# Minibinder mutants against a Burkholderia multivorans META domain-containing protein

The site on this META domain-containing protein from Burkholderia multivorans posed two chemical problems at once. A helical face mixed aromatic and aliphatic side chains with polar ones, while an adjoining strand offered backbone groups for hydrogen bonding. A binder had to cover the nonpolar surface without leaving buried polar groups unpaired. All structures and binding effects described here were computed rather than measured.

Target sequence: SGKSHADRSAARYAAFAVGHAVQLLDDTSWELTRWQNADGTPRTIPHGDNGEPIKLQLSTQSGVRHASGFSGCNRYMGPYNVKNGLLSFGPLAGTRMACPNTLGGQLERAYLDALAHIAKTGVLMRAPQQLQIVTEAGDTLTFTRRGQ

Starting binder sequence: MSEEEKIKKLLKEVEEVIQRLAKEHNLDENEIAYLRKHARDGAEFLRGIPLEESKRLIVENIKKIVRNGFTIWL

Predicted structure:
Amino acid sequence: SGKSHADRSAARYAAFAVGHAVQLLDDTSWELTRWQNADGTPRTIPHGDNGEPIKLQLSTQSGVRHASGFSGCNRYMGPYNVKNGLLSFGPLAGTRMACPNTLGGQLERAYLDALAHIAKTGVLMRAPQQLQIVTEAGDTLTFTRRGQ
Amino acid sequence: MSEEEKIKKLLKEVEEVIQRLAKEHNLDENEIAYLRKHARDGAEFLRGIPLEESKRLIVENIKKIVRNGFTIWL
């Protein structure tokens, strides 16, 4: 072989480090606190008097990776996985209320579409911890960690 | 030296680095706990690798995490 023992160890450790970091998502709860459109402009999201915040909970307590939360009008749930460092969701099921005159109701479809098209996931570890999801369309959703 | 003795010594040396970084960068409890967990899991992953090489790999990665402000892009 043309590679040193140190080179092979470094490559294996880099792969380990990526796999280790993805476990940061299990058993966490998040509130959406910022949504930036692909062009860099902020999107107005529900908070304070604007309505109940969008939430994402990730749990392994049942022995499987299960997501749940509030999508702006409805509660939702379904499986999540992290493969090759990318957070992904299986089919998300939820209640089917209509909220046409609230900010959350108007955002709900776009939020669930964003979860279906994740391009990149990042975790900012400094308190308060944040989860960043970059969508395939280029939007950035920033969640802040809540409730421990 | 046994593997258990290597891991104990490795983690002691890495802890010294973590404490130094924590002071220099004002790391909070979450950040320190993450680095300690990474060190422990990394040391286990590197069983069979000499101590100095293992330390270099773990410390280089810890310093990268700190430099990036604990933003772990996956």

The 74-residue starting binder laid its second and third helices against the target's helical face, around Tyr13, Phe16 and His20. Its short C-terminal strand and flanking residues paired with the target backbone from Thr121 to Met125. Each mutant was made from, and compared with, the parent sequence, meaning the best design up to that point.

Mutant 1. With H38W and D41Y on the binder, predicted affinity decreased relative to the parent sequence. In the binder's second helix, His38 had hydrogen-bonded to target Tyr13, while Asp41 had lain against target Phe16 and hydrogen-bonded to His20. The mutant could not be placed reliably on the target. Two large rings may have crowded this face, but neither was tested alone.

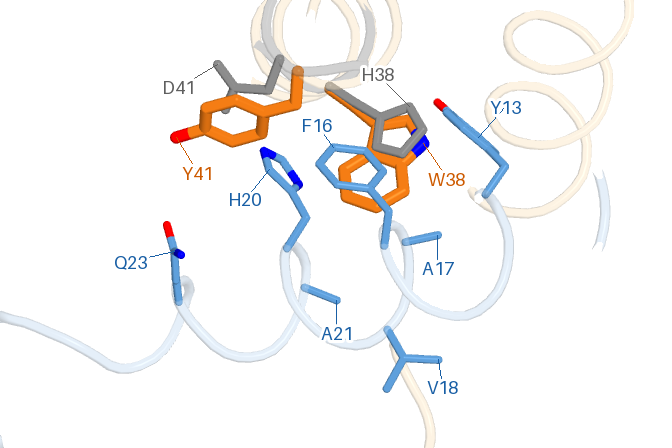
H38W and D41Y laid onto the parent's pose near target Tyr13, Phe16 and His20, with old side chains gray, new ones orange and target residues blue. Here and below, any dashes link polar atoms that lie close in one sampled model; the text goes by what most predictions agree on, which may be fewer bonds.

Mutant 2. The F45L mutant was assessed next, and its predicted binding was weaker than that of the parent sequence. Phe45, in the binder's second helix, had rested against target Arg12, Tyr13 and Phe16. No dependable bound structure emerged with leucine, so the cause of the loss remained unclear.

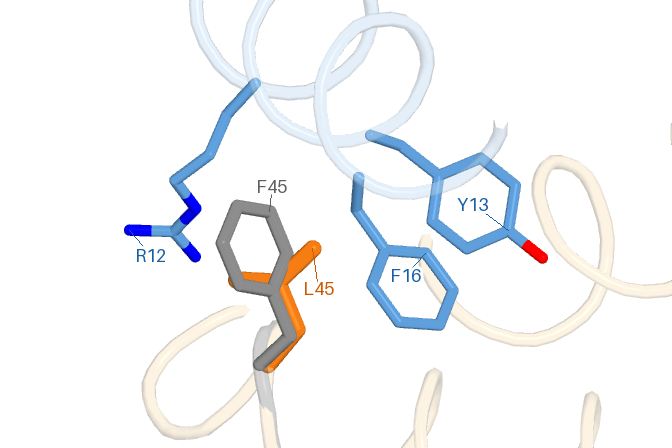
F45L beside target Arg12, Tyr13 and Phe16.

Mutant 3. With N30H in place, the target was predicted to be engaged about as well as by the parent sequence. Asn30, early in the binder's second helix, had only grazed target Met125, Ala127 and Gln129. Histidine did likewise and also brushed target Gln148, suggesting a peripheral position. Asn30 was retained.

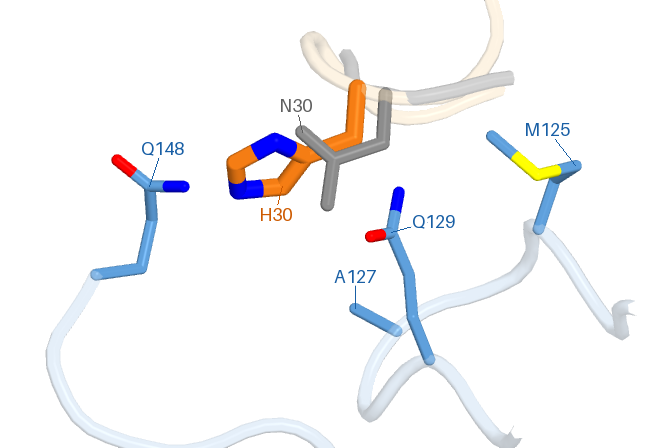
N30H near target Met125, Ala127, Gln129 and Gln148.

Mutant 4. The I72P and W73P double mutant showed poorer predicted binding. In the binder's strand, Ile72 had contacted target Leu24 and paired with the Val123 backbone, while Trp73 had covered target Lys120, Thr121, Gly122 and Val134. The mutant had no convincing bound arrangement. Proline lacks an amide hydrogen and restricts the backbone, so the pair probably disrupted strand pairing.

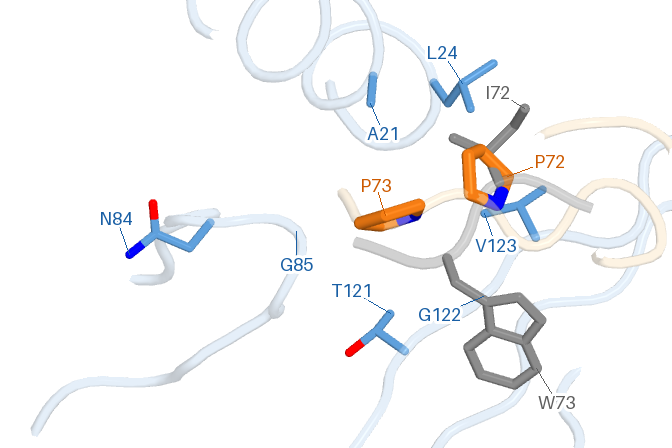
I72P and W73P with target Leu24, Thr121, Gly122 and Val123.

Mutant 5. With F70G on the binder, predicted affinity increased greatly relative to the parent sequence. Phe70, in the loop before the binder's strand, had both leaned on target Met125 and shared a backbone hydrogen bond with it. Glycine kept only the bond. Elsewhere, binder Asp28 gained contact with target Arg126, binder Glu31 reached target Met125, and binder Tyr34 hydrogen-bonded to target His20. Removing the ring, or freeing the backbone, may have let these residues settle closer. F70G was carried forward.

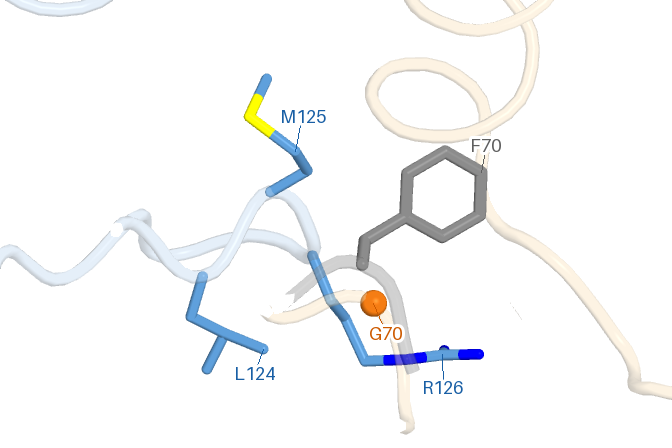
F70G beside target Leu124, Met125 and Arg126.

Mutant 6. For the H38L and I72V mutant, computed binding was stronger than that of the parent sequence. Binder His38 had touched target Tyr13, Ala17 and His20, with a hydrogen bond to Tyr13, whereas leucine contacted only His20. Binder Val72 preserved isoleucine's contacts with target Leu24 and Met125 and its pairing with Val123. Binder Thr71 gained target Gly122, while binder Phe45 and Leu74 lost target Tyr13 and Val22, respectively. The nonpolar fit may have improved, though neither mutation could be credited alone. Both were carried forward.

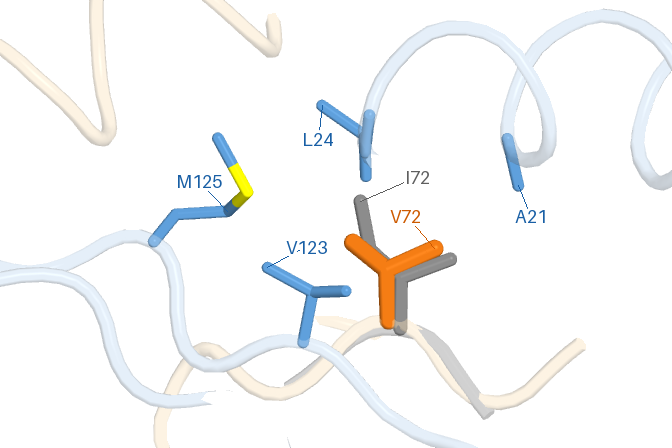
I72V among target Ala21, Leu24, Val123 and Met125.

Mutant 7. With L27Y and L74S in place, the target was predicted to be engaged far worse than by the parent sequence. Binder loop residue Leu27 had skimmed target Arg126, and tyrosine found no lasting partner. The binder's terminal Leu74 had nestled among target Ala21, Leu25, Gly85 and Thr121. Serine kept the backbone pairing with Thr121 and added a hydrogen bond there, but gave up Ala21 and Leu25. Binder Val72 also lost target Leu24 and Met125. Reduced nonpolar burial was a plausible cause, although the mutations were not separated.

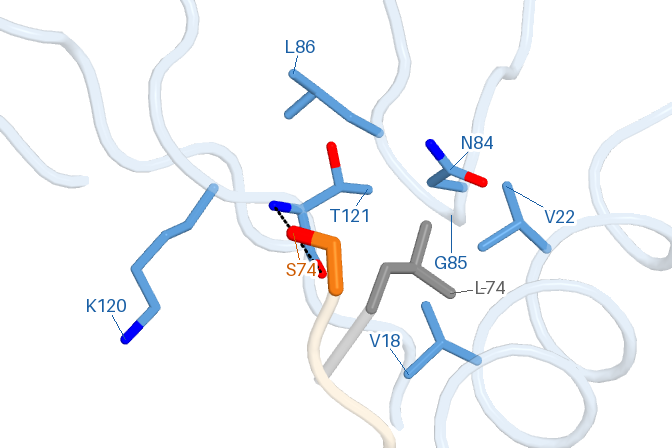
L74S near target Val22, Gly85, Leu86 and Thr121.

Mutant 8. The L46Y mutant showed much poorer predicted binding. Leu46, in the binder's second helix, had sat against target Tyr13. Tyrosine kept that contact and hydrogen-bonded to the same residue's backbone, but binder Leu57 lost target Ala10 and binder Ile58 lost target Tyr13. The bulky, rigid ring may have displaced the binder's third helix.

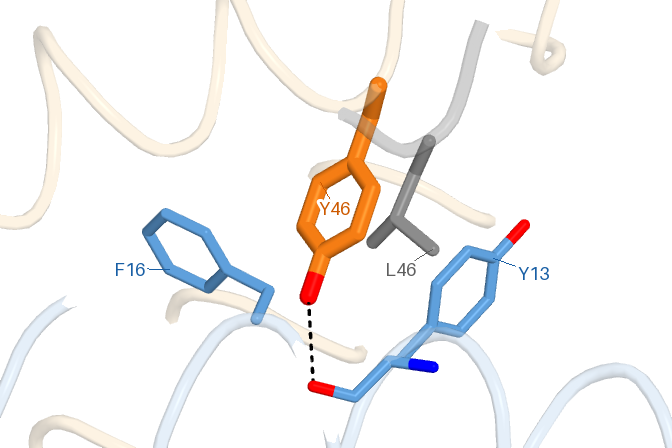
L46Y beside target Tyr13 and Phe16.

Mutant 9. With N61F and G70F on the binder, predicted affinity fell sharply relative to the parent sequence. Asn61, in the binder's third helix, had contacted target Tyr13, and binder Gly70 had paired with target Met125. The complex could not be modelled with confidence. Reversing the favorable F70G mutation probably contributed, leaving the effect of N61F unknown.

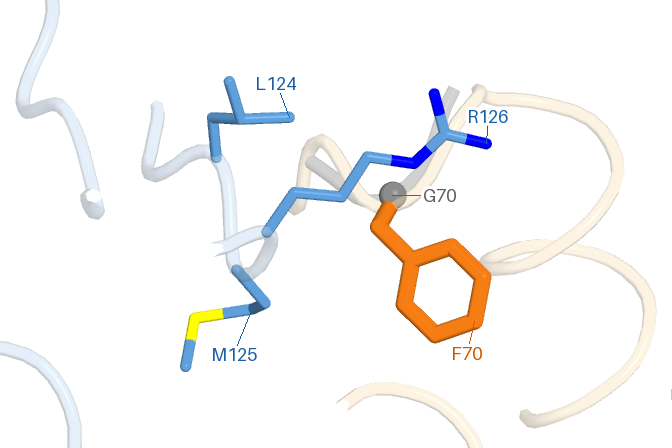
G70F near target Leu124, Met125 and Arg126.

Mutant 10. When the L57I mutant was assessed, its predicted binding was far weaker than that of the parent sequence. At this position in the binder's third helix, both isomers contacted target Ser9, Ala10 and Tyr13. Contacts were even gained elsewhere, including binder Phe45 with target Tyr13, so they did not explain the result. Isoleucine's branch next to the backbone may have suited this helical position poorly.

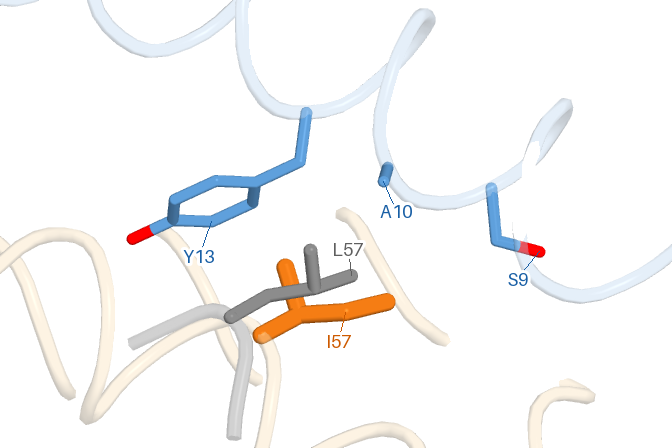
L57I with target Ser9, Ala10 and Tyr13.

Mutant 11. With G70F and W73T in place, modelled engagement of the target was far worse than for the parent sequence. Binder Trp73 had spread across target Lys120, Thr121, Gly122, Gln132 and Val134, whereas the small threonine made only glancing contacts. Binder Phe70 again leaned on target Met125, and binder Asn26 and Asp28 lost their hold on the target loop at Arg126 and Ala127. Losing the broad indole was plausibly costly, but Phe70 alone could have explained a large drop.

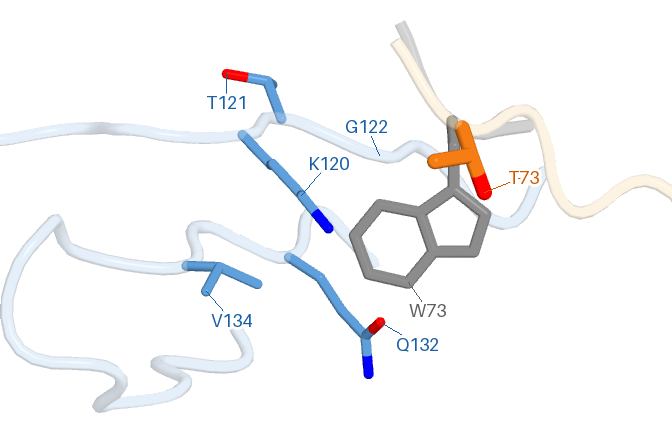
W73T beside target Lys120, Thr121, Gly122, Gln132 and Val134.

Mutant 12. The F45V and E53V mutant showed essentially unchanged predicted binding. Binder Val45 kept phenylalanine's contacts with target Arg12 and Phe16, and its backbone hydrogen-bonded to Arg12. In the binder's third helix, Glu53 had lightly touched target Ala6 and Ser9, and valine brushed only Ser9. A ring at binder position 45 was thus dispensable in this combination, although F45L had fared worse in an earlier parent. Neither mutation was kept.

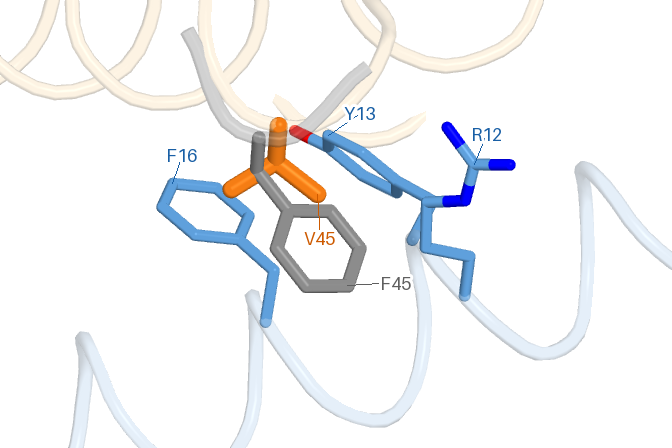
F45V near target Arg12, Tyr13 and Phe16.

Mutant 13. With L38E on the binder, computed affinity decreased relative to the parent sequence. Glutamate replaced leucine's packing against target His20 with a hydrogen bond. Binder Tyr34 lost both its packing and its hydrogen bond with that histidine, and binder Asp41 lost target Phe16. The carboxylate may have competed with Tyr34, and a charge would also be costly to bury here.

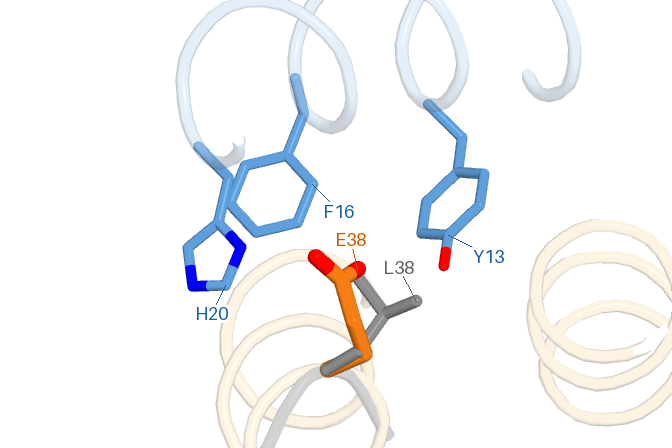
L38E beside target Tyr13, Phe16 and His20.

Mutant 14. For the G70A mutant, predicted binding was weaker than that of the parent sequence. Alanine preserved the backbone hydrogen bond to target Met125, and binder Thr71 gained target Leu124, but the bond from binder Tyr34 to target His20 disappeared. That bond had also been absent with Phe70 in the starting binder, suggesting that the loop benefited from glycine's small size or backbone freedom.

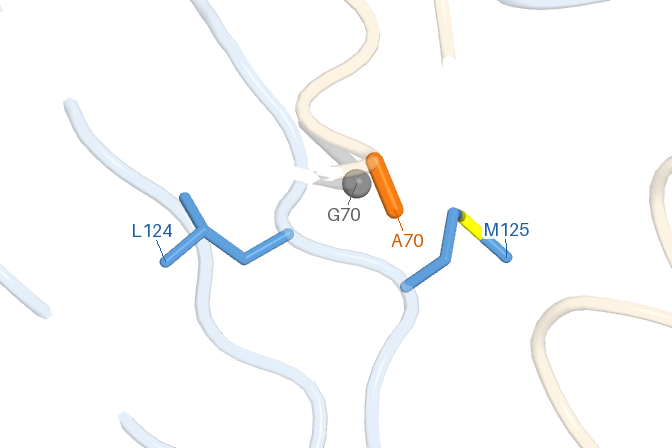
G70A with target Leu124 and Met125.

Mutant 15. With E31L in place, the target was predicted to be engaged better than by the parent sequence. Glu31, in the binder's second helix, had contacted target Met125 and formed a salt bridge with Arg126. Leucine lay against Met125 and made a backbone-to-backbone hydrogen bond with it. The salt bridge went, as did hydrogen bonds from binder Asn26 and Asp28 to the same target loop. Nonpolar contact with methionine and the new backbone bond apparently outweighed polar interactions for which water could compete. E31L was carried forward.

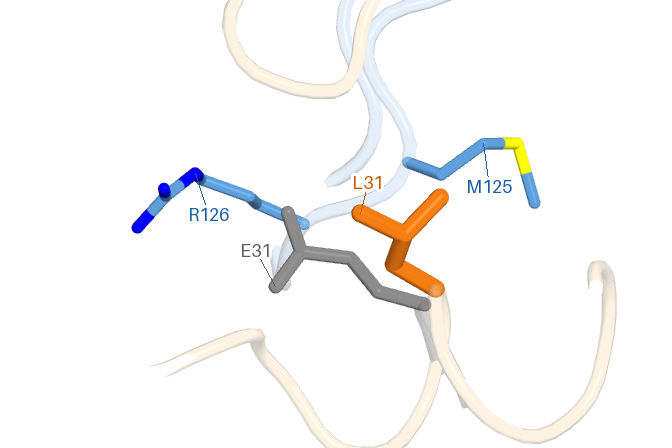
E31L beside target Met125 and Arg126.

Mutant 16. The Y34L mutant showed much poorer predicted binding. From the binder's second helix, Tyr34 had spanned target His20, Leu24 and Met125 and hydrogen-bonded to His20. Leucine retained only Met125. It probably lacked both the reach and the hydroxyl needed to bridge the target's helix and loop.

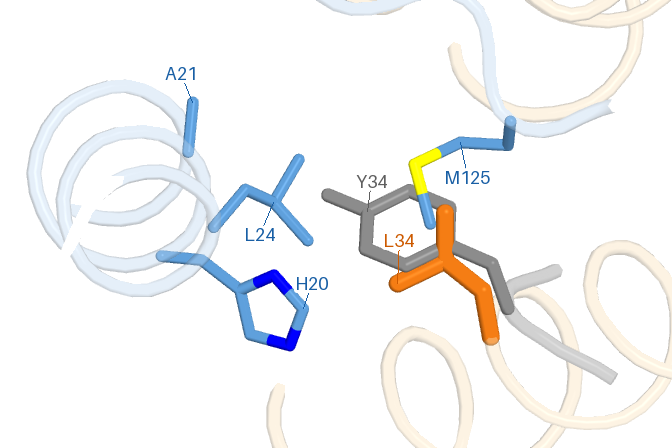
Y34L among target His20, Ala21, Leu24 and Met125.

Mutant 17. With L46M on the binder, predicted affinity roughly matched that of the parent sequence. Methionine kept leucine's contact with target Tyr13 and extended to Ser9 and Arg12, while the backbones of binder Phe45 and Arg47 hydrogen-bonded to target Arg12. A flexible chain seemed to fit where tyrosine had not, but the added contacts brought no clear benefit. Leu46 was retained.

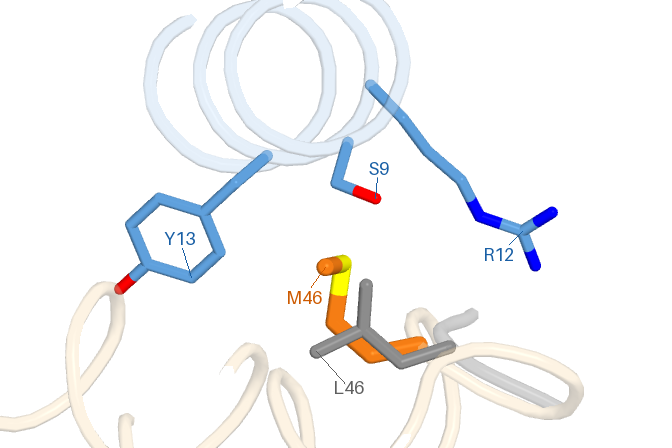
L46M near target Ser9, Arg12 and Tyr13.

Mutant 18. When the D28P mutant was assessed, its computed binding was on par with that of the parent sequence. Binder loop residue Asp28 had rested on target Arg126, whereas proline only grazed Met125. A new hydrogen bond from binder Asn30 to the target's Arg126 backbone may have compensated. The mutation was not kept.

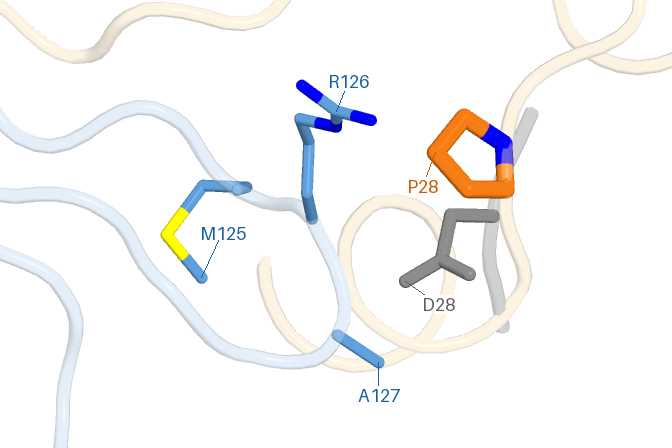
D28P beside target Met125, Arg126 and Ala127.

Mutant 19. With K37N and I58L in place, the target was predicted to be engaged about as well as by the parent sequence. Lys37, in the binder's second helix, had scarcely reached target His20 and Gln23, and asparagine only brushed His20. In the third helix, binder Leu58 contacted target Tyr13 as isoleucine had. Changing a marginal residue while preserving that nonpolar contact seemed to matter little, and neither mutation was kept.

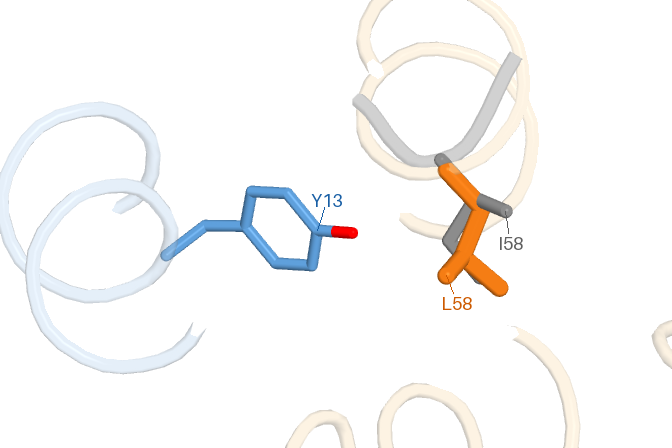
I58L beside target Tyr13.

The best design overall was mutant 15, which carried E31L, H38L, F70G and I72V. It was predicted to bind far better than the starting binder, and its interface was modelled with confidence.

Final binder sequence: MSEEEKIKKLLKEVEEVIQRLAKEHNLDENLIAYLRKLARDGAEFLRGIPLEESKRLIVENIKKIVRNGGTVWL

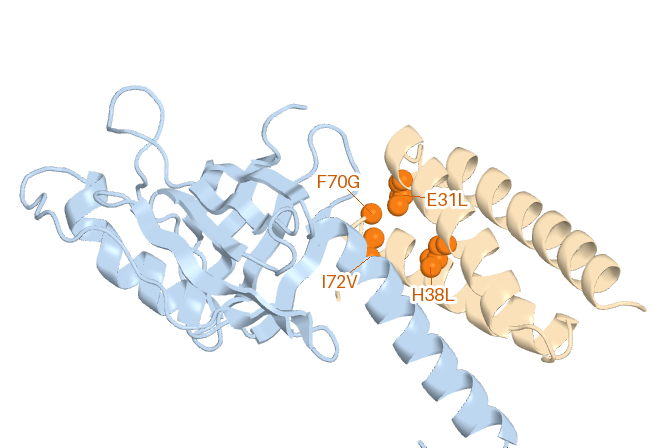
The whole final complex, with the target pale blue, the binder pale orange and the side chains that differ from the start shown as orange spheres.

Along the target's strand, the predictions favored an intact binder backbone pairing with target Thr121, Val123 and Met125. The clearest preference was for glycine at binder position 70, over both alanine and phenylalanine. After it, the best binder placed a branched nonpolar Val72 against target Leu24, a broad Trp73 across the strand surface and a nonpolar Leu74 beside target Ala21 and Leu25. Prolines in the strand and small polar residues at 73 or 74 accompanied predicted losses, though only in double mutants.

On the binder's helices, the predictions favored Tyr34 bridging target His20 and Met125, with leucine rather than glutamate on either side at 31 and 38, and retained Asp41 as a hydrogen-bonding partner for target His20. Around target Tyr13, they favored leucine or methionine over tyrosine at binder position 46, and leucine over isoleucine at 57. Binder positions 28, 30, 37, 53 and 58 tolerated the mutations tried, while 45 gave mixed results. Overall, the predictions favored well-fitted nonpolar side chains around a paired backbone, and disfavored added bulk or charge that won a hydrogen bond at the expense of neighboring contacts.